# Fitting a minibinder to a charged surface on a DUF2087 protein

A surface rich in glutamate and lysine is awkward to bind. Its charges are comfortable in water, and a partner that covers them has to replace what the water provided. The site considered here, on a bacterial DUF2087 domain-containing protein, mixes such charges with nonpolar side chains across helices and loops.

Target sequence, possibly one domain of the full protein: MSKINVDEFEKRLEALCLKKGGRGLPRKRQDQHILFKSIALILEPHRDYSESELNEVLKQWLAKIGQKIEIDHVTLRRHLVDEGYISRDRAGMLYKVNDAKMADLFEPETNAINPAKVIEKALKRKEQKKRQYLNRTKRN

The starting binder, a helical design of 75 residues: GIEEYRAEFEAFAARAEALFKEIGKDTPEVRRFKVTLELLVRNSNDAETLEEMERVRQKWLAFLEAFEAYVAANG

Computed backbone of the complex, before any changes:
Amino acid sequence: MSKINVDEFEKRLEALCLKKGGRGLPRKRQDQHILFKSIALILEPHRDYSESELNEVLKQWLAKIGQKIEIDHVTLRRHLVDEGYISRDRAGMLYKVNDAKMADLFEPETNAINPAKVIEKALKRKEQKKRQYLNRTKRN
Amino acid sequence: GIEEYRAEFEAFAARAEALFKEIGKDTPEVRRFKVTLELLVRNSNDAETLEEMERVRQKWLAFLEAFEAYVAANG
Repeated sequence: MSKINVDEFEKRLEALCLKKGGRGLPRKRQDQHILFKSIALILEPHRDYSESELNEVLKQWLAKIGQKIEIDHVTLRRHLVDEGYISRDRAGMLYKVNDAKMADLFEPETNAINPAKVIEKALKRKEQKKRQYLNRTKRN
Repeated sequence: GIEEYRAEFEAFAARAEALFKEIGKDTPEVRRFKVTLELLVRNSNDAETLEEMERVRQKWLAFLEAFEAYVAANG
């Protein structure tokens, strides 16, 4: 079917990350892929990552983007490997981005998205609306 | 510094606009380059730290290399 475009990706990412969901990954497969793509986007293409380097990126993702997703970084890394977003080298110690899955599911221009800024801006808009509402009800 | 990055981003955007004028077509491939340009401009404006700006610069260079090659092959 059609690949996920920029607008759809950003809209779904905001919906998934700004609202508290259930435990773990979202139930729908497409929503899982939105989250996995957003992780791959903060990794450098063509860079080899040790497990500890990759774990630090995953912890940063959980802190900045996936704050409301109740999953630990070890489980998240396992999903990324299993779903083909990250490959492990033959020696068994280095990880890198595998872009084949993303090319199948996402329009290529989604590769230019900065997901941390998408979520940062969405949180600021939510806070601004809350303050505007409180100020309006307080004065009127 | 930050000012040097911002000047470079403006130069990259100007180069991209010149390439769009040179190709002069409205095809699906050209439209994808337009979407990518819009995202890179947004990323340039959003970047706050030198580390962020360097990552955006790397993406600009990759984009322009690809678009220049595309225009050379299809212009």

Every structure and binding outcome here came from prediction, and nothing was measured. A script chose the mutations, and each variant was built on and compared with the best design so far, called the parent.

## 1. Leu39Phe/Arg42Ala/Asn43Gln

The predicted effect of Leu39Phe/Arg42Ala/Asn43Gln was strongly negative. On the parent's second helix, Leu39 rested against target Val6 and Ala112, Arg42 formed a salt bridge with target Glu10, and Asn43 hydrogen-bonded to the backbone of Ala112. The variant could not be placed reliably on the target. Alanine cannot keep the salt bridge, and the larger replacements may have fitted poorly, but their shares of the loss could not be separated.

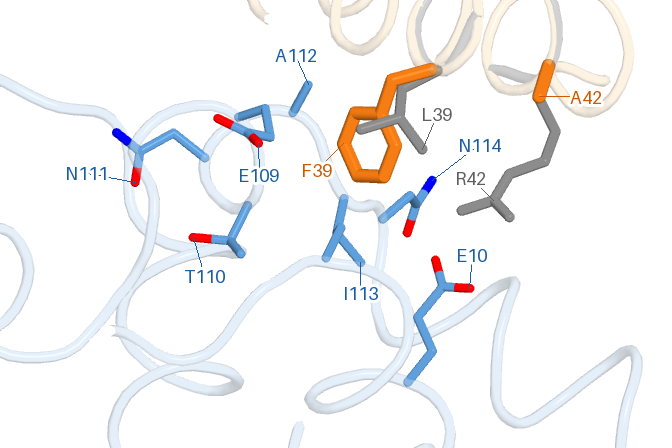
Leu39Phe and Arg42Ala overlaid on the parent's pose near target Glu10 and Ala112, with old side chains gray, new ones orange and target residues blue. Throughout, dashed lines are the polar contacts of just the one model drawn; the text counts only contacts that most of the models share.

## 2. Val35Ile/Leu39Glu

Val35Ile/Leu39Glu had a large negative predicted effect. Binder Val35 had leaned on target Glu109, a turn away from Leu39, and no dependable binding arrangement remained. Isoleucine adds only one carbon, whereas glutamate brings a charge to the nonpolar patch of target Val6 and Ala112. That made Leu39Glu the likelier cause.

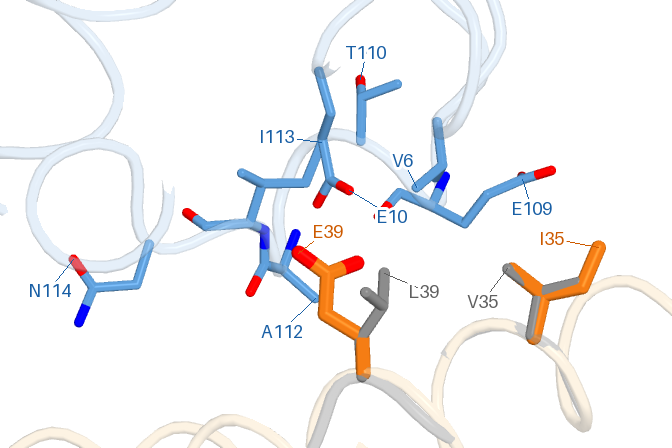
Leu39Glu and Val35Ile on the parent's pose, with target Val6, Glu109 and Ala112.

## 3. Arg42Asp/Asp46Tyr/Lys59Ser

For Arg42Asp/Asp46Tyr/Lys59Ser, the predicted effect was sharply negative. Binder Asp46 had paired with target Lys121 and lain against Lys117, to which its backbone also hydrogen-bonded. Binder Lys59 had only grazed target Asn111. The variant's position was uncertain, but in the old arrangement Asp42 would face another acid, target Glu10, and Tyr46 would offer Lys121 no countercharge.

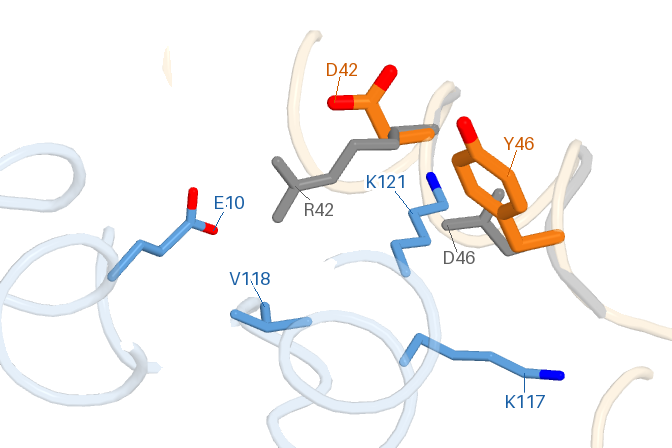
Arg42Asp and Asp46Tyr on the parent's pose, with target Glu10, Lys117 and Lys121.

## 4. Asp46Arg/Glu52Gln

Asp46Arg/Glu52Gln was also strongly negative in its predicted effect. Glu52, on the binder's third helix, had formed a salt bridge with target Lys117, complementing the bridge from Asp46 to Lys121. The mutations presented these lysines with a positive side chain and a neutral one, which may be why no convincing complex emerged.

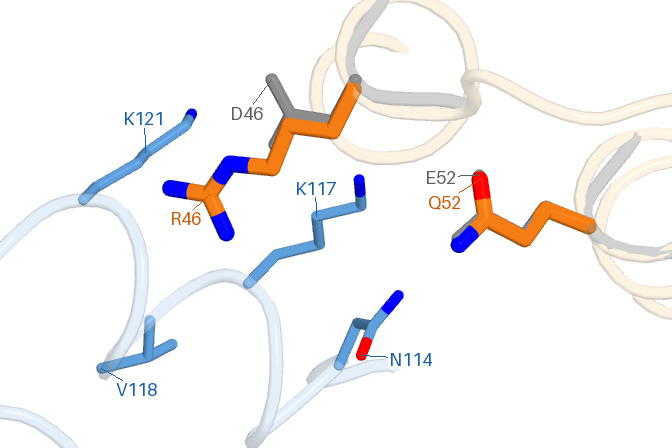
Asp46Arg and Glu52Gln on the parent's pose, beside target Lys117 and Lys121.

## 5. Ala7Arg/Arg32Ser

Ala7Arg/Arg32Ser had a positive predicted effect, and the variant became the parent. Binder Arg32 had lain across target Pro108 and Glu109, while the new serine hydrogen-bonded to Glu109. Arginine might seem the natural partner for an acid, but it had made no salt bridge here, and a short hydroxyl perhaps suited the spacing better. Position 7, on the first helix, had no lasting target contact in either form, though an indirect contribution remained possible.

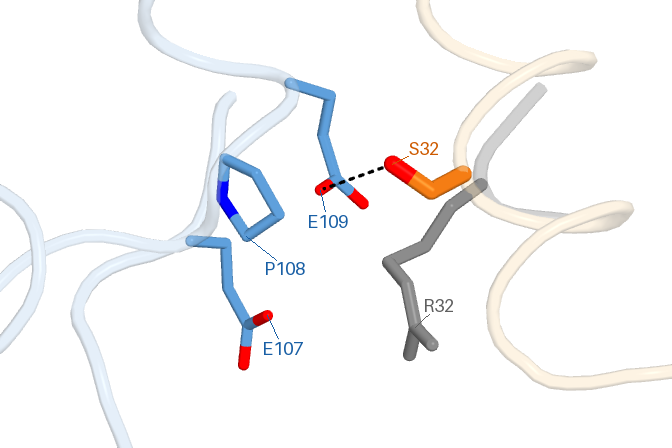
Arg32Ser beside target Glu107, Pro108 and Glu109.

## 6. Ser32Asp/Glu48Ile

With Ser32Asp/Glu48Ile, the predicted effect was heavily negative, and the binder had no well-defined placement. Aspartate replaced the hydroxyl that had bonded to target Glu109 with a charge likely to repel it. Binder Glu48, in a loop, only brushed target Lys117 in this parent, but losing an acid near that lysine may also have mattered.

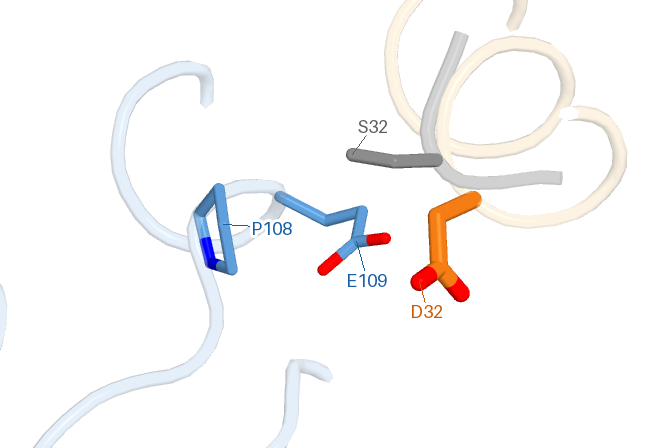
Ser32Asp with target Pro108 and Glu109.

## 7. Leu39Phe/Asn43Tyr

The predicted effect of Leu39Phe/Asn43Tyr was negative by a wide margin. Both original residues had met target Ala112, leucine through nonpolar contact and asparagine through a hydrogen bond to its backbone. The variant found no reliable fit. Aromatic rings may have been too bulky for this close approach.

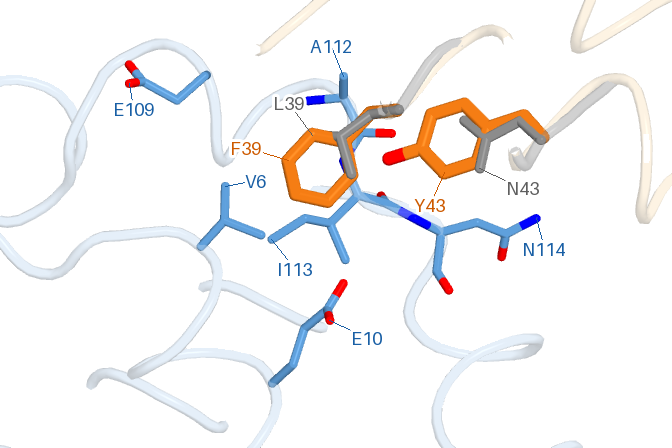
Leu39Phe and Asn43Tyr on the parent's pose, near target Val6 and Ala112.

## 8. Arg42Trp/Glu48Tyr

Arg42Trp/Glu48Tyr produced a large negative predicted effect and an uncertain complex. Binder Arg42 had sat close to the like charge of target Lys121, so replacing it could have eased some repulsion. However, tryptophan also gave up the salt bridge to target Glu10, plausibly the greater cost. Tyr48 meanwhile removed an acid at the fringe of target Lys117.

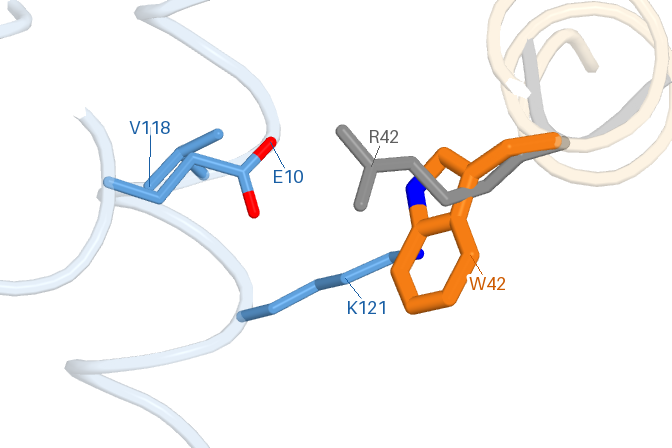
Arg42Trp on the parent's pose, with target Glu10, Val118 and Lys121.

## 9. Phe9Leu/Thr36Val

For Phe9Leu/Thr36Val the predicted effect was positive, and both mutations were carried forward. Binder Thr36 had made only glancing contact with target Glu109 and Ala112. Val36 settled against Glu109, and binder Ser32 now nestled against that residue as well as hydrogen-bonding to it.

Valine resembles threonine with a methyl in place of the hydroxyl, which may suit the carbon stretch of a glutamate. Position 9 made no steady target contact before or after, but could have helped through the binder's fold.

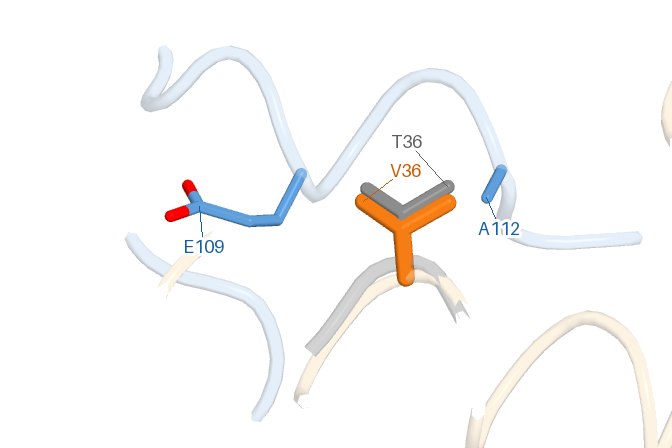
Thr36Val beside target Glu109 and Ala112.

## 10. Glu4Ala/Val56Ala

Glu4Ala/Val56Ala had a strongly negative predicted effect. Neither binder position engaged the target consistently in parent or variant, so the contacts did not explain it. One possibility is that shrinking Val56 disturbed the packing of the third helix.

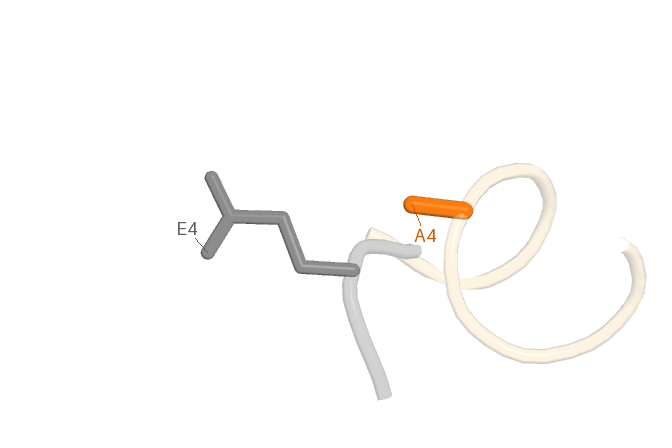
Glu4Ala, with no target residue near enough to draw.

## 11. Val35Leu/Leu39Glu

Val35Leu/Leu39Glu proved deeply negative in predicted effect. The parent's contacts, Val35 with target Glu109 and Leu39 with target Val6 and Ala112, gave way to an unresolved arrangement. The resemblance to variant 2 again suggested a cost for burying glutamate, although both variants also enlarged residue 35.

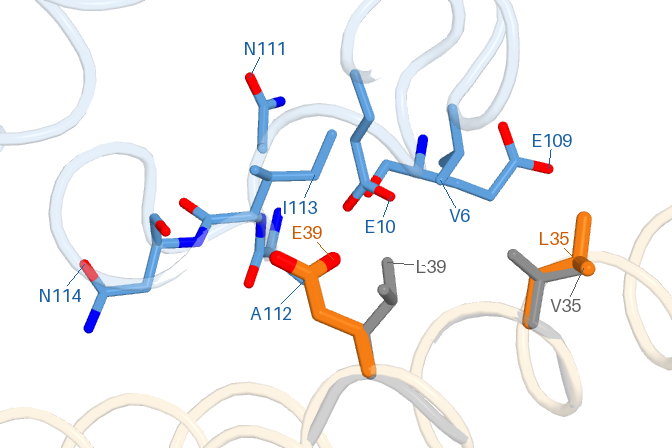
Leu39Glu and Val35Leu on the parent's pose, with target Val6, Glu109 and Ala112.

## 12. Ser32Asn/Leu39Glu

A large negative predicted effect followed Ser32Asn/Leu39Glu. This time binder Val35 was intact, yet the complex was still poorly defined, adding to the suspicion that an acid did not suit target Val6 and Ala112. The longer Asn32 could also have spoiled serine's close fit with target Glu109.

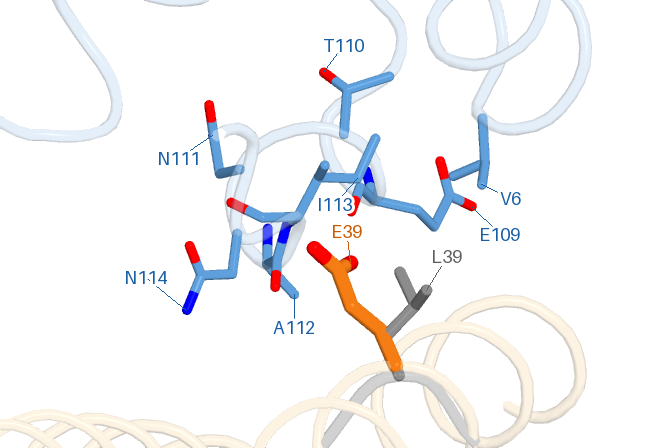
Leu39Glu on the parent's pose, near target Val6, Glu10 and Ala112.

## 13. Pro28Lys/Lys59Gln/Ala66Glu

The predicted effect of Pro28Lys/Lys59Gln/Ala66Glu was positive, making this the new parent. Binder Lys59 had by now been hydrogen-bonding to the backbone of target Asn111, whereas Gln59 only skimmed Asn111 and Ala112. Elsewhere, the unchanged binder Arg55 gained hydrogen bonds to the backbone of target Leu41 and Ile42.

The third helix may have settled differently, trading one attachment for another. Positions 28 and 66 had no persistent target contact before or after, and no single mutation could be credited.

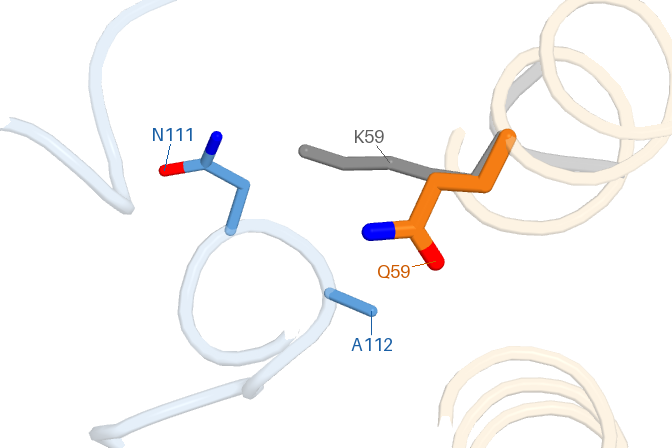
Lys59Gln beside target Asn111 and Ala112.

## 14. Leu40Ile/Arg42Lys

For Leu40Ile/Arg42Lys, the predicted effect was severely negative, with no trustworthy placement. Lysine kept the charge of binder Arg42 but lacks its reach and forked hydrogen-bonding tip, which the bridge to target Glu10 may have needed. Binder Leu40 had scarcely met target Ala112, though isoleucine's branching near the backbone could have unsettled the helix.

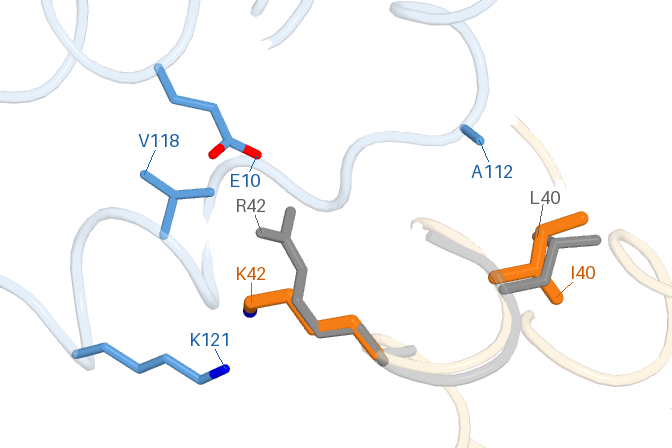
Arg42Lys and Leu40Ile on the parent's pose, with target Glu10, Ala112 and Lys121.

## 15. Leu39Lys/Gln59Arg/Asn74Gln

Leu39Lys/Gln59Arg/Asn74Gln gave a strongly negative predicted effect and no clear binding mode. Binder Gln59 had only light contact with target Asn111 and Ala112, and Asn74 had none that lasted, leaving Leu39 as the main suspect. Variants with either charge there had now fared badly, consistent with target Val6 and Ala112 preferring a nonpolar partner.

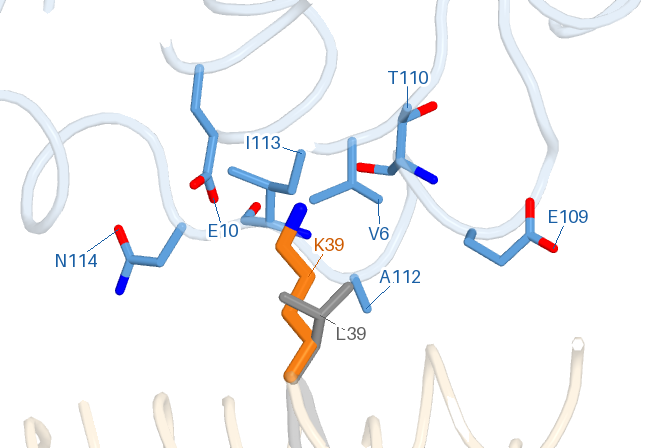
Leu39Lys on the parent's pose, near target Val6, Glu10 and Ala112.

## 16. Ser32Asn/Asp46Ser

The predicted effect of Ser32Asn/Asp46Ser was large and negative, and the binder's position became doubtful. Ser46 could in principle keep the backbone hydrogen bond to target Lys117, but not aspartate's salt bridge with Lys121. Asn32 may have crowded target Glu109, where serine had fitted closely. Either change, or both, could have been responsible.

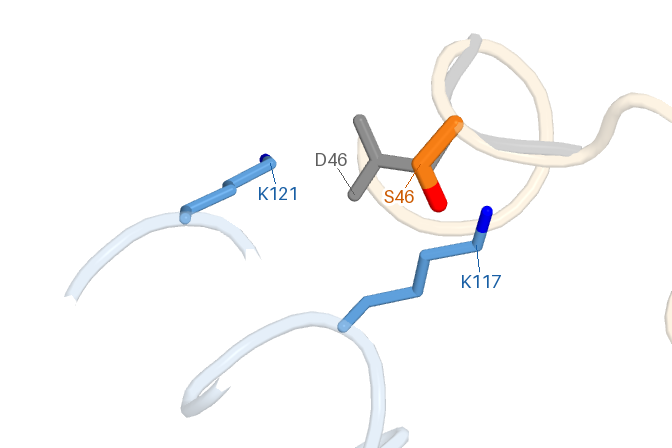
Asp46Ser on the parent's pose, beside target Lys117 and Lys121.

## The resulting design

Variant 13 was the best overall, with a large positive predicted effect relative to the start. It carried Ala7Arg/Phe9Leu/Pro28Lys/Arg32Ser/Thr36Val/Lys59Gln/Ala66Glu, and its interface was modelled with confidence.

Final sequence: GIEEYRRELEAFAARAEALFKEIGKDTKEVRSFKVVLELLVRNSNDAETLEEMERVRQQWLAFLEEFEAYVAANG

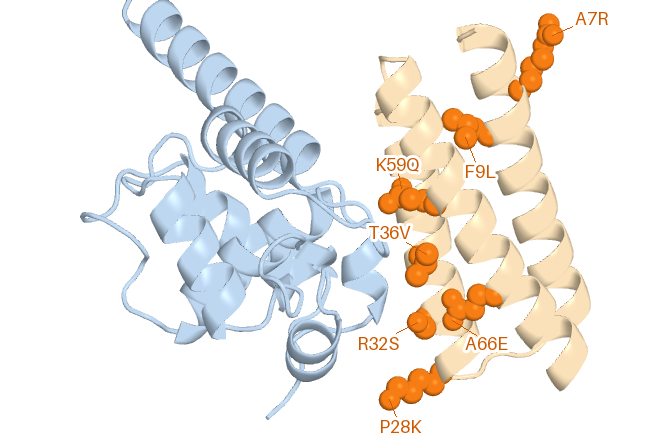
The whole final complex, with the target pale blue, the binder pale orange and side chains that differ from the start as orange spheres.

## What this target wants from a binder

The predictions favored an interface carried mainly by the binder's second helix. At one end, compact residues gathered around target Glu109: Ser32 supplied a hydrogen bond, and Val35 and Val36 supplied nonpolar contact. In the middle, an aliphatic Leu39 covered target Val6 and Ala112, while the short amide of Asn43 reached the Ala112 backbone.

Around that center, the models favored complementary charges: binder Arg42 for target Glu10, Asp46 for target Lys121, and Glu48 and Glu52 for target Lys117. Nearby like charges, target Lys121 by Arg42 and target Glu120 by Glu48, were tolerated. In the final model, Arg55 on the binder's third helix hydrogen-bonded to the backbone of target Leu41, Ile42 and Leu43 and rested against Ile42.

The predictions disfavored variants with a charge or an aromatic ring at binder position 39, larger residues at 35 or 43, aspartate or asparagine at 32, a replacement for Arg42, or fewer acids facing the target's lysines. Because mutations always came in groups, these preferences are inferences. Even residues outside the interface were not safe to trim, as Glu4Ala/Val56Ala suggested. Overall, predicted binding was best with a snug nonpolar center, small side chains around target Glu109 and the surrounding salt bridges intact.